Student: The target is an MGMT family protein from Bacillota: MTSFQKIVYEATKRIPFGKVATYQDIATMIGMPKAVRAVGNALHNNPEMITIPCHRIVNSRGGLARNFGFNGLNGQKALLENEGIVVKDYRVNLSVYRALTL

The starting nanobody, numbered sequentially along its chain, is: EVQLVESGGGLVQAGGSLRLFCAASGFTVSEYDMAWLRQAPGKRREWVALILRKGTPVYADSVKDRFTISRDNAKNTVSLQMNSLKPEDTAIYFCARLREGEIDLWGQGTQVTVSS

Backbone model:
């Protein structure tokens, strides 16, 4: 696990239960706001799915990850809904569920 | 005292089936997200399957369509039916209880060995 991956995973753990963050939010939080693609790659390689709650990370439109490692879109949807987050058409309303501070 | 006790592990030939059981005491399984994880020698532990409080199962892609997690509320147990077993499924399997997405109780584990 690289130092970059560790920083991304620690930032991801700070997303509260019942809230979401965007890939851009994580990139900004770790001090590397231009590294959005690299953040996405690190989260795709997450060695401890669920423990590192990458299911709480969505794209800039609130969209879920097609390649999520626990049953794709439906798995991420189920995990988010279990936290009380409303998911419609595989999208989350960021104005309601986006974490205000990380 | 709260605890989880796994059972049902053993030696099986590739292509075979096993059913694992997790008996819970001191709490009600239906009030928690419950999970199976596994750890092969020299490897990090990995999530296998979850059964969410509402009863929805979620599976790792590597076991989808081969494994089934279920819950028996009357017996206060969680089980894992494992079909079409492969040598790469060889591991110690652990039952876990989750609170807000974090494991707060582990079982001791049960060994599953799949011979080629």
């Amino acid at each position: 696990m690289t130092s970059f991956q560790k920083i991304v995973y620690e930032a991801t753990k700070r997303i509260p239960f019942g809230k979401v963050a965007t890939y851009q939010d994580i990139a900004t939080m770790i001090g590397m706001p231009k590294a959005v693609r690299a953040v996405g790659n690190a989260l795709h390689n997450n060695p401890e799915m669920i423990t590192i709650p990458c299911h709480r990370i969505v794209n800039s439109r609130g969209g879920l990850a097609r390649n999520f490692g626990f049953n794709g879109l439906n798995g991420q949807k189920a995990l988010l809904e279990n936290e009380g987050i409303v998911v419609k058409d595989y999208r989350v309303n960021l104005s309601v569920y986006r974490a205000l501070t990380l | 005292e709260v605890q989880l006790v796994e059972s049902g592990g053993g030696l099986v030939q590739a292509g075979g089936s096993l059913r694992l059981f997790c008996a819970a005491s001191g709490f009600t399984v239906s009030e928690y997200d419950m999970a199976w994880l596994r750890q092969a020698p020299g490897k990090r532990r990995e999530w296998v399957a979850l059964i969410l409080r509402k009863g929805t199962p979620v599976y790792a892609d590597s076991v989808k369509d081969r494994f089934t997690i279920s819950r028996d509320n009357a017996k206060n147990t969680v089980s894992l039916q494992m079909n079409s077993l492969k040598p790469e499924d060889t591991a110690i399997y652990f039952c876990a209880r989750l609170r807000e997405g974090e494991i707060d109780l582990w079982g001791q584990g049960t060994q599953v060995t799949v011979s080629s």

Tutor: All the structures and binding outcomes here are predictions, with no measurements behind them.

Student: What does V58T do?

Tutor: It is predicted to weaken binding. The binder's Val58, in CDR2, rests against the target's Phe70, and with threonine there the complex has no reliable pose. The two side chains are similar in shape, so the likely problem is a hydroxyl where the aromatic ring favors a nonpolar neighbor.

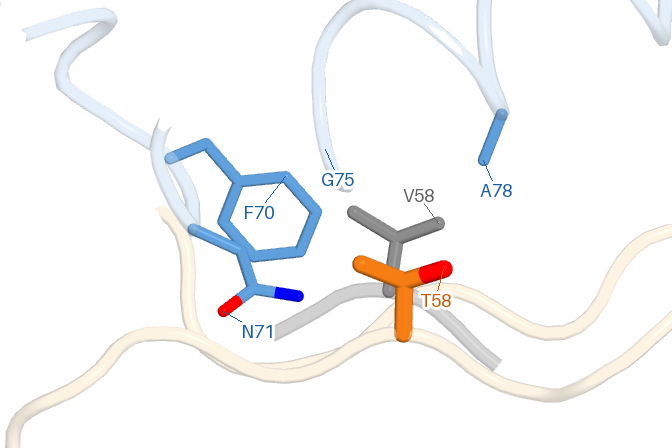
V58T near the target's Phe70, Asn71, Gly75 and Ala78, with the old side chain gray, the new one orange and target residues blue. Only one of the repeated predictions is pictured each time, with dashes for its possible hydrogen bonds; the text follows the consensus of the predictions, so the two can differ.

Student: And next door, Y59I?

Tutor: That is a large predicted gain, and the variant becomes the incumbent. Either residue hydrogen-bonds to the target's Asn71 through its backbone, but the binder's Val58 now also reaches the target's Leu79. Removing the bulky ring may let this part of CDR2 settle closer.

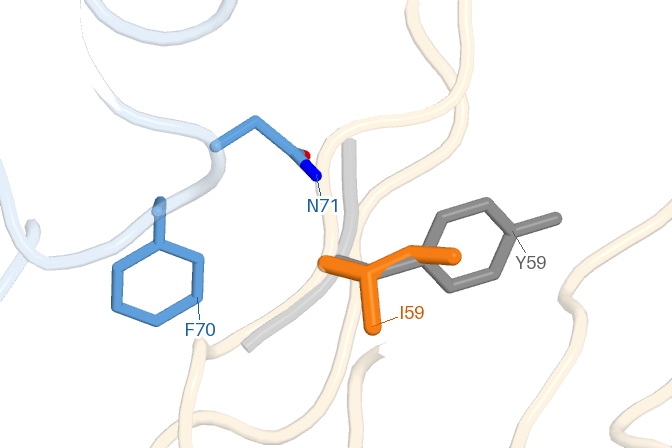
Y59I beside the target's Phe70 and Asn71.

Student: What about E100R, in CDR3?

Tutor: This variant is predicted to bind more tightly and takes over as incumbent. Glutamate and arginine both lie against the target's Phe17. A positive guanidinium group may suit an aromatic face better than a carboxylate does, though the unchanged contact does not establish that.

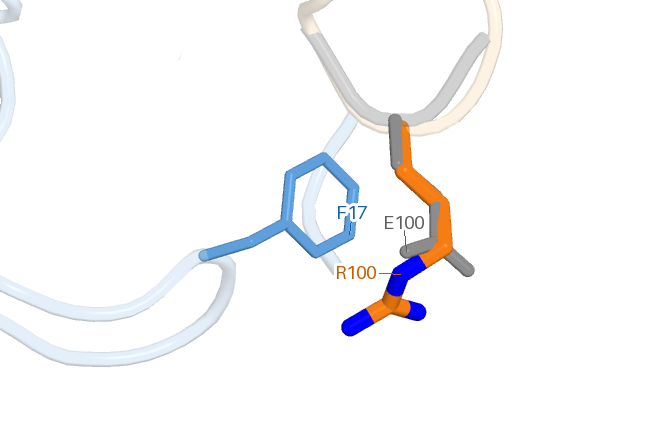
E100R with the target's Phe17.

Student: Suppose position 59 changes again, with I59S.

Tutor: Predicted binding is about the same, so Ile59 stays. Serine keeps the backbone hydrogen bond to the target's Asn71. Since a small polar residue does as well, the earlier gain probably owed more to losing tyrosine than to acquiring isoleucine.

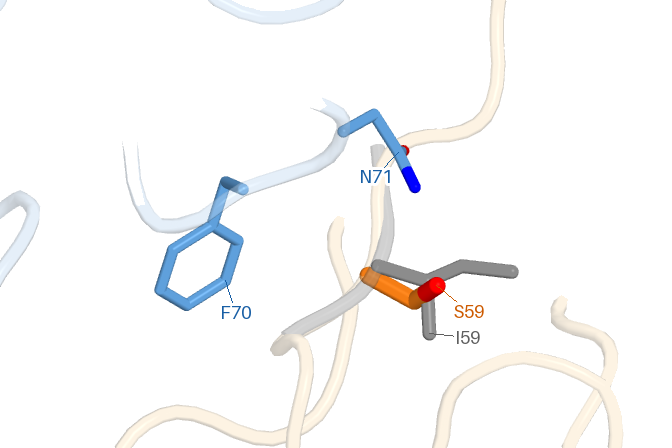
I59S beside the target's Phe70 and Asn71.

Student: How does T56D fare?

Tutor: It is predicted to weaken binding sharply. The binder's Thr56, in CDR2, only grazes the target's Ala78, as does aspartate, so the contacts don't explain the drop. A charge beside a nonpolar helix surface could be costly, or the loop may favor threonine's shape.

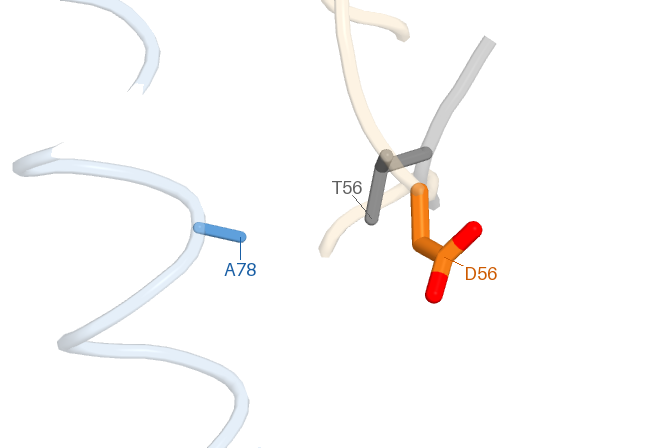
T56D near the target's Ala78.

Student: What happens with R53K?

Tutor: There is no real change in predicted binding, and the incumbent keeps arginine. Both side chains carry a positive charge, and at this CDR2 position both merely brush the target's Asn82.

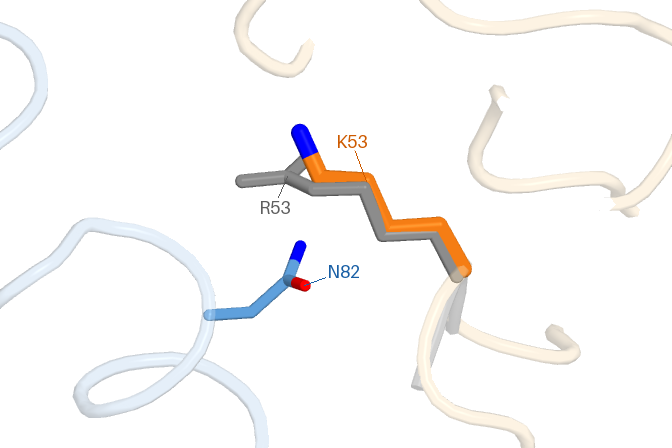
R53K near the target's Asn82.

Student: And L52Y?

Tutor: A large predicted loss. The binder's Leu52, also in CDR2, sits against Ala78 and Asn82, a turn apart on a target helix. The tyrosine variant cannot be placed on the target with confidence, perhaps because its long, rigid ring does not fit that space.

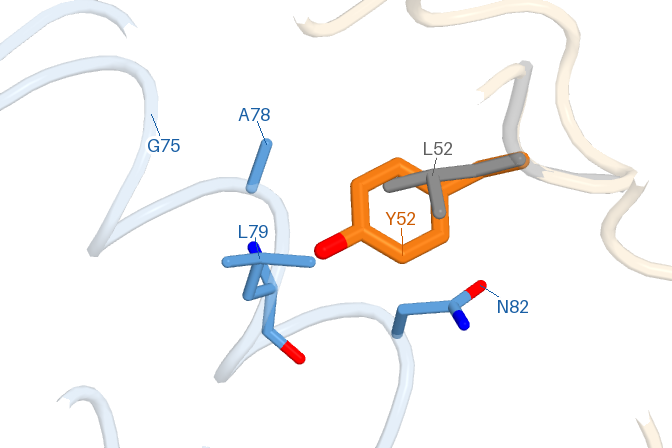
L52Y laid onto the earlier design's pose, with the target's Gly75, Ala78, Leu79 and Asn82.

Student: What does L52D do at the same spot?

Tutor: It is predicted to bind far more weakly, again without a dependable pose. Aspartate branches much as leucine does, but it would put a charge against the target's Ala78. That suggests nonpolar character matters as well as fit.

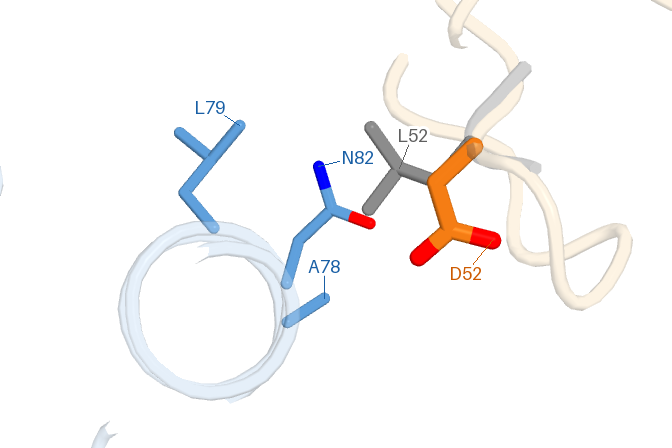
L52D laid onto the earlier design's pose, with the target's Ala78, Leu79 and Asn82.

Student: And L52S?

Tutor: This too is predicted to weaken binding greatly, and the pose is uncertain. Serine is small and uncharged, so neither crowding nor charge can account for every loss here. It probably offers too little nonpolar surface to cover the target helix as leucine does.

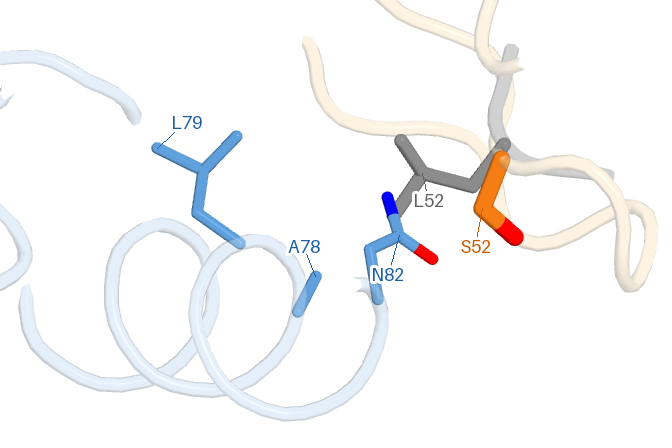
L52S with the target's Ala78, Leu79 and Asn82.

Student: Back at position 58, what about V58L?

Tutor: It is predicted to strengthen binding and is carried forward. Valine touches the target's Phe70 and Leu79, while leucine keeps both and adds Asn71 and Gly75, spanning loop and helix. The binder's Asp61 loses its hydrogen bond to the target's Asn71 backbone, but the fuller packing seems to outweigh that. Taken with the threonine variant, this points to a site that favors hydrocarbon and has room for more than valine.

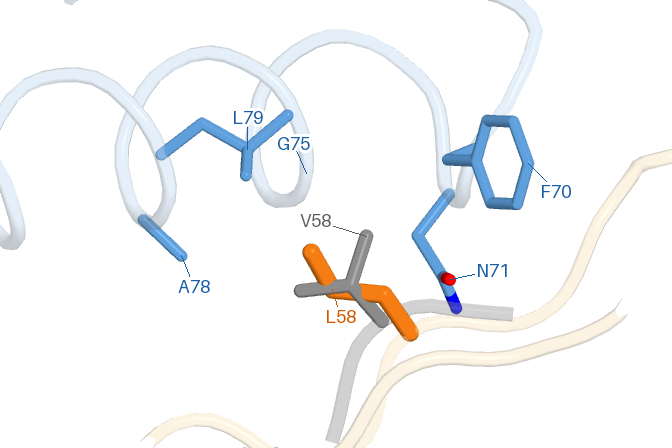
V58L among the target's Phe70, Asn71, Gly75, Ala78 and Leu79.

Student: How does L52V compare with that incumbent?

Tutor: It is predicted to bind much more weakly. Valine keeps the contact with the target's Asn82 but no longer reaches Ala78, which the binder's Thr56 now meets instead. The binder's Leu50 also comes away from the target's Ile50 and Phe70. Being nonpolar is apparently not enough, and leucine's reach may help seat the neighboring residues.

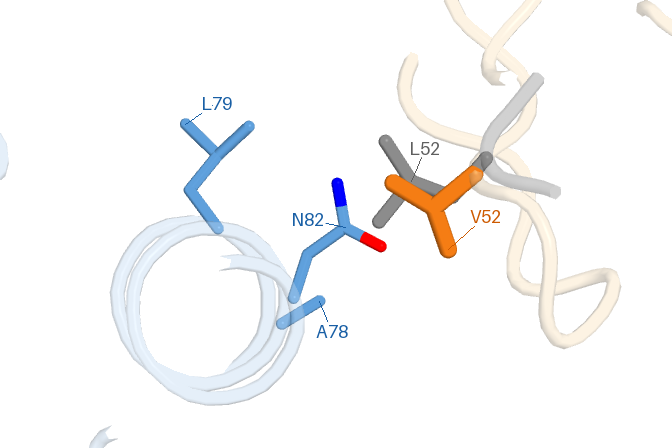
L52V with the target's Ala78, Leu79 and Asn82.

Student: What if I59Y restores the original residue?

Tutor: That gives a predicted loss, so isoleucine remains. The backbone hydrogen bond to the target's Asn71 survives, but the one between the backbones of the binder's Asp61 and the target's Gly69 disappears. This fits the idea that the ring disturbs how the surrounding chain lies on the target.

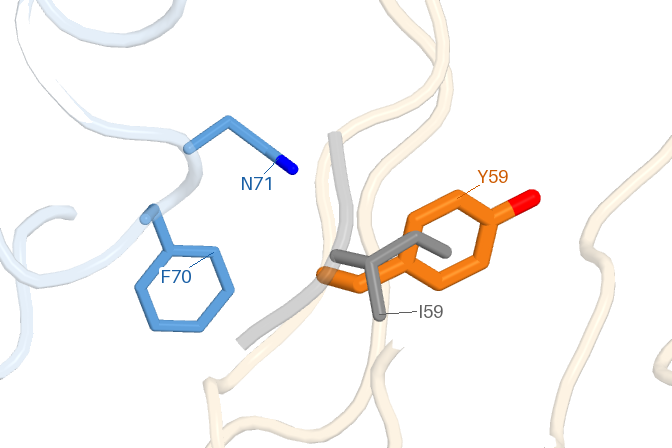
I59Y beside the target's Phe70 and Asn71.

Student: Over in CDR1, what does D33E do?

Tutor: The substitution is predicted to weaken binding. The binder's Asp33 hydrogen-bonds to the target's Asn82, and glutamate keeps that bond while also pressing against the same residue. The added contact brings no benefit, possibly because the longer side chain is cramped.

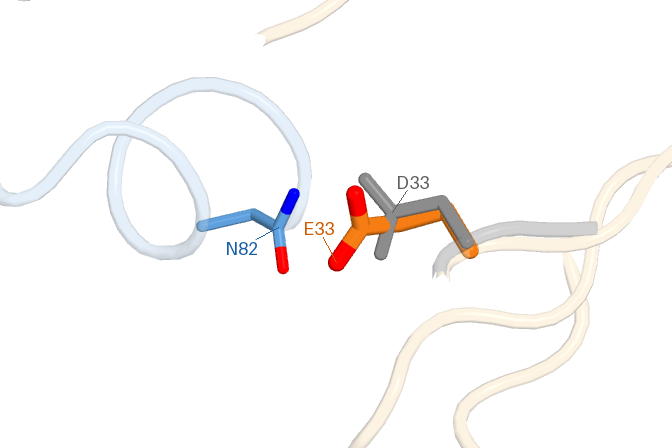
D33E with the target's Asn82.

Student: And R53K, now that Leu58 is in place?

Tutor: Once more, predicted binding is essentially unchanged. Arginine and lysine each make only glancing contact with the target's Asn82, leaving little to separate them. Arg53 stays.

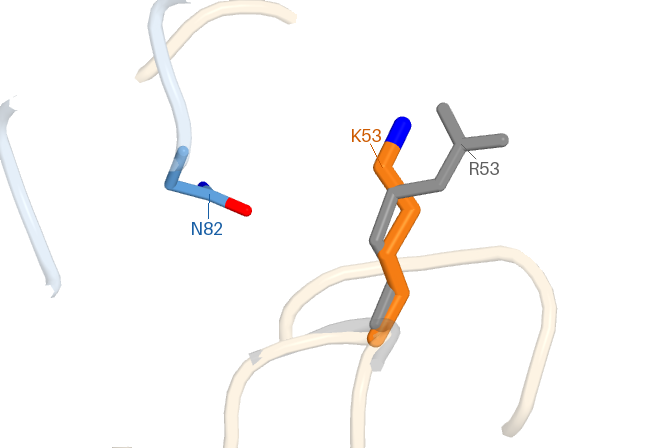
R53K alongside the target's Asn82.

Student: What about G101M, in CDR3?

Tutor: A predicted gain, which makes it the new incumbent. Glycine has no side chain and hardly meets the target's Phe17, whereas methionine lies against Phe17, Leu79 and Glu83. Its flexible, largely nonpolar chain plausibly fills empty space between that loop and the helix.

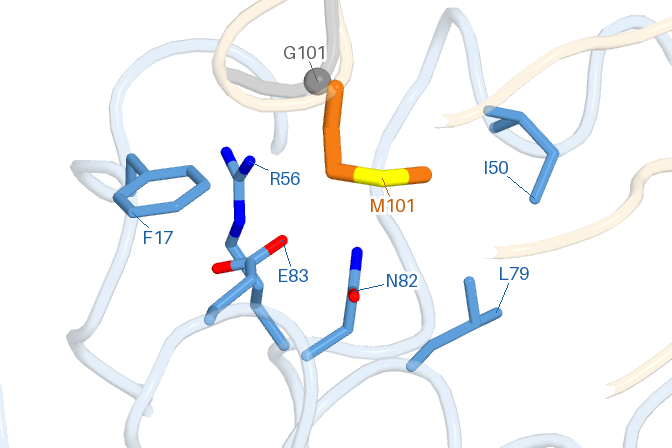
G101M among the target's Phe17, Ile50, Arg56, Leu79, Asn82 and Glu83.

Student: And D33G?

Tutor: Predicted binding is about level, and Asp33 is kept. Glycine makes no lasting contact with the target, so the hydrogen bond to Asn82 goes. The binder's Arg53, which in this incumbent hydrogen-bonds to Asn82's side chain and backbone, loses both bonds, and the binder's Met101 leaves the target's Phe17. The contacts don't explain why this costs so little, but those hydrogen bonds may contribute less than they appear to.

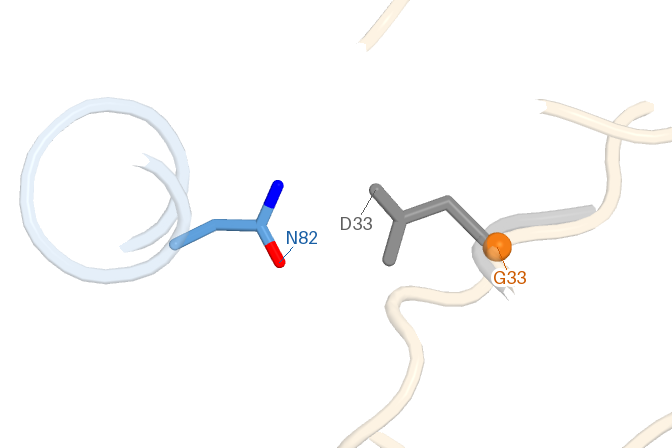
D33G with the target's Asn82.

Student: Which design comes out best overall?

Tutor: The one carrying V58L, Y59I, E100R and G101M. It is predicted to bind far more tightly than the starting nanobody, and its interface is modelled with confidence.

Its sequence is: EVQLVESGGGLVQAGGSLRLFCAASGFTVSEYDMAWLRQAPGKRREWVALILRKGTPLIADSVKDRFTISRDNAKNTVSLQMNSLKPEDTAIYFCARLRRMEIDLWGQGTQVTVSS

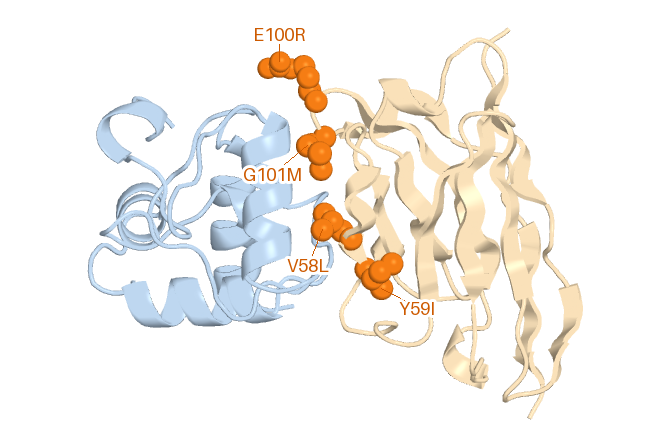
The whole final complex, with the target pale blue, the binder pale orange and the side chains that differ from the start as orange spheres.

Student: So what does this target want from a binder?

Tutor: The predictions mainly favor well-fitted nonpolar side chains. In the binder, they favor leucine at 52 against the target's Ala78 and Asn82, leucine at 58 between the target's Phe70 and Leu79, and methionine at 101 across the target's Phe17, Leu79 and Glu83. Arginine is preferred to glutamate at binder position 100, beside that same Phe17. Position 59 bonds through its backbone and accepts isoleucine or serine.

The binder's Trp47 and Leu50 rest on the target's Ile50, its Ala60 and Asp61 meet the target's Phe70 and Gly69 respectively, and its Arg44 forms a salt bridge with the target's Glu48. None of these is varied, so their importance is untested. The polar contacts from binder positions 33 and 53 seem more forgiving, with glycine tolerated at 33 and lysine at 53.

In the binder, the predictions argue against threonine at 58, tyrosine at 59, aspartate at 56 and glutamate at 33. Above all they favor keeping Leu52, where larger, smaller and charged replacements all bring large predicted losses.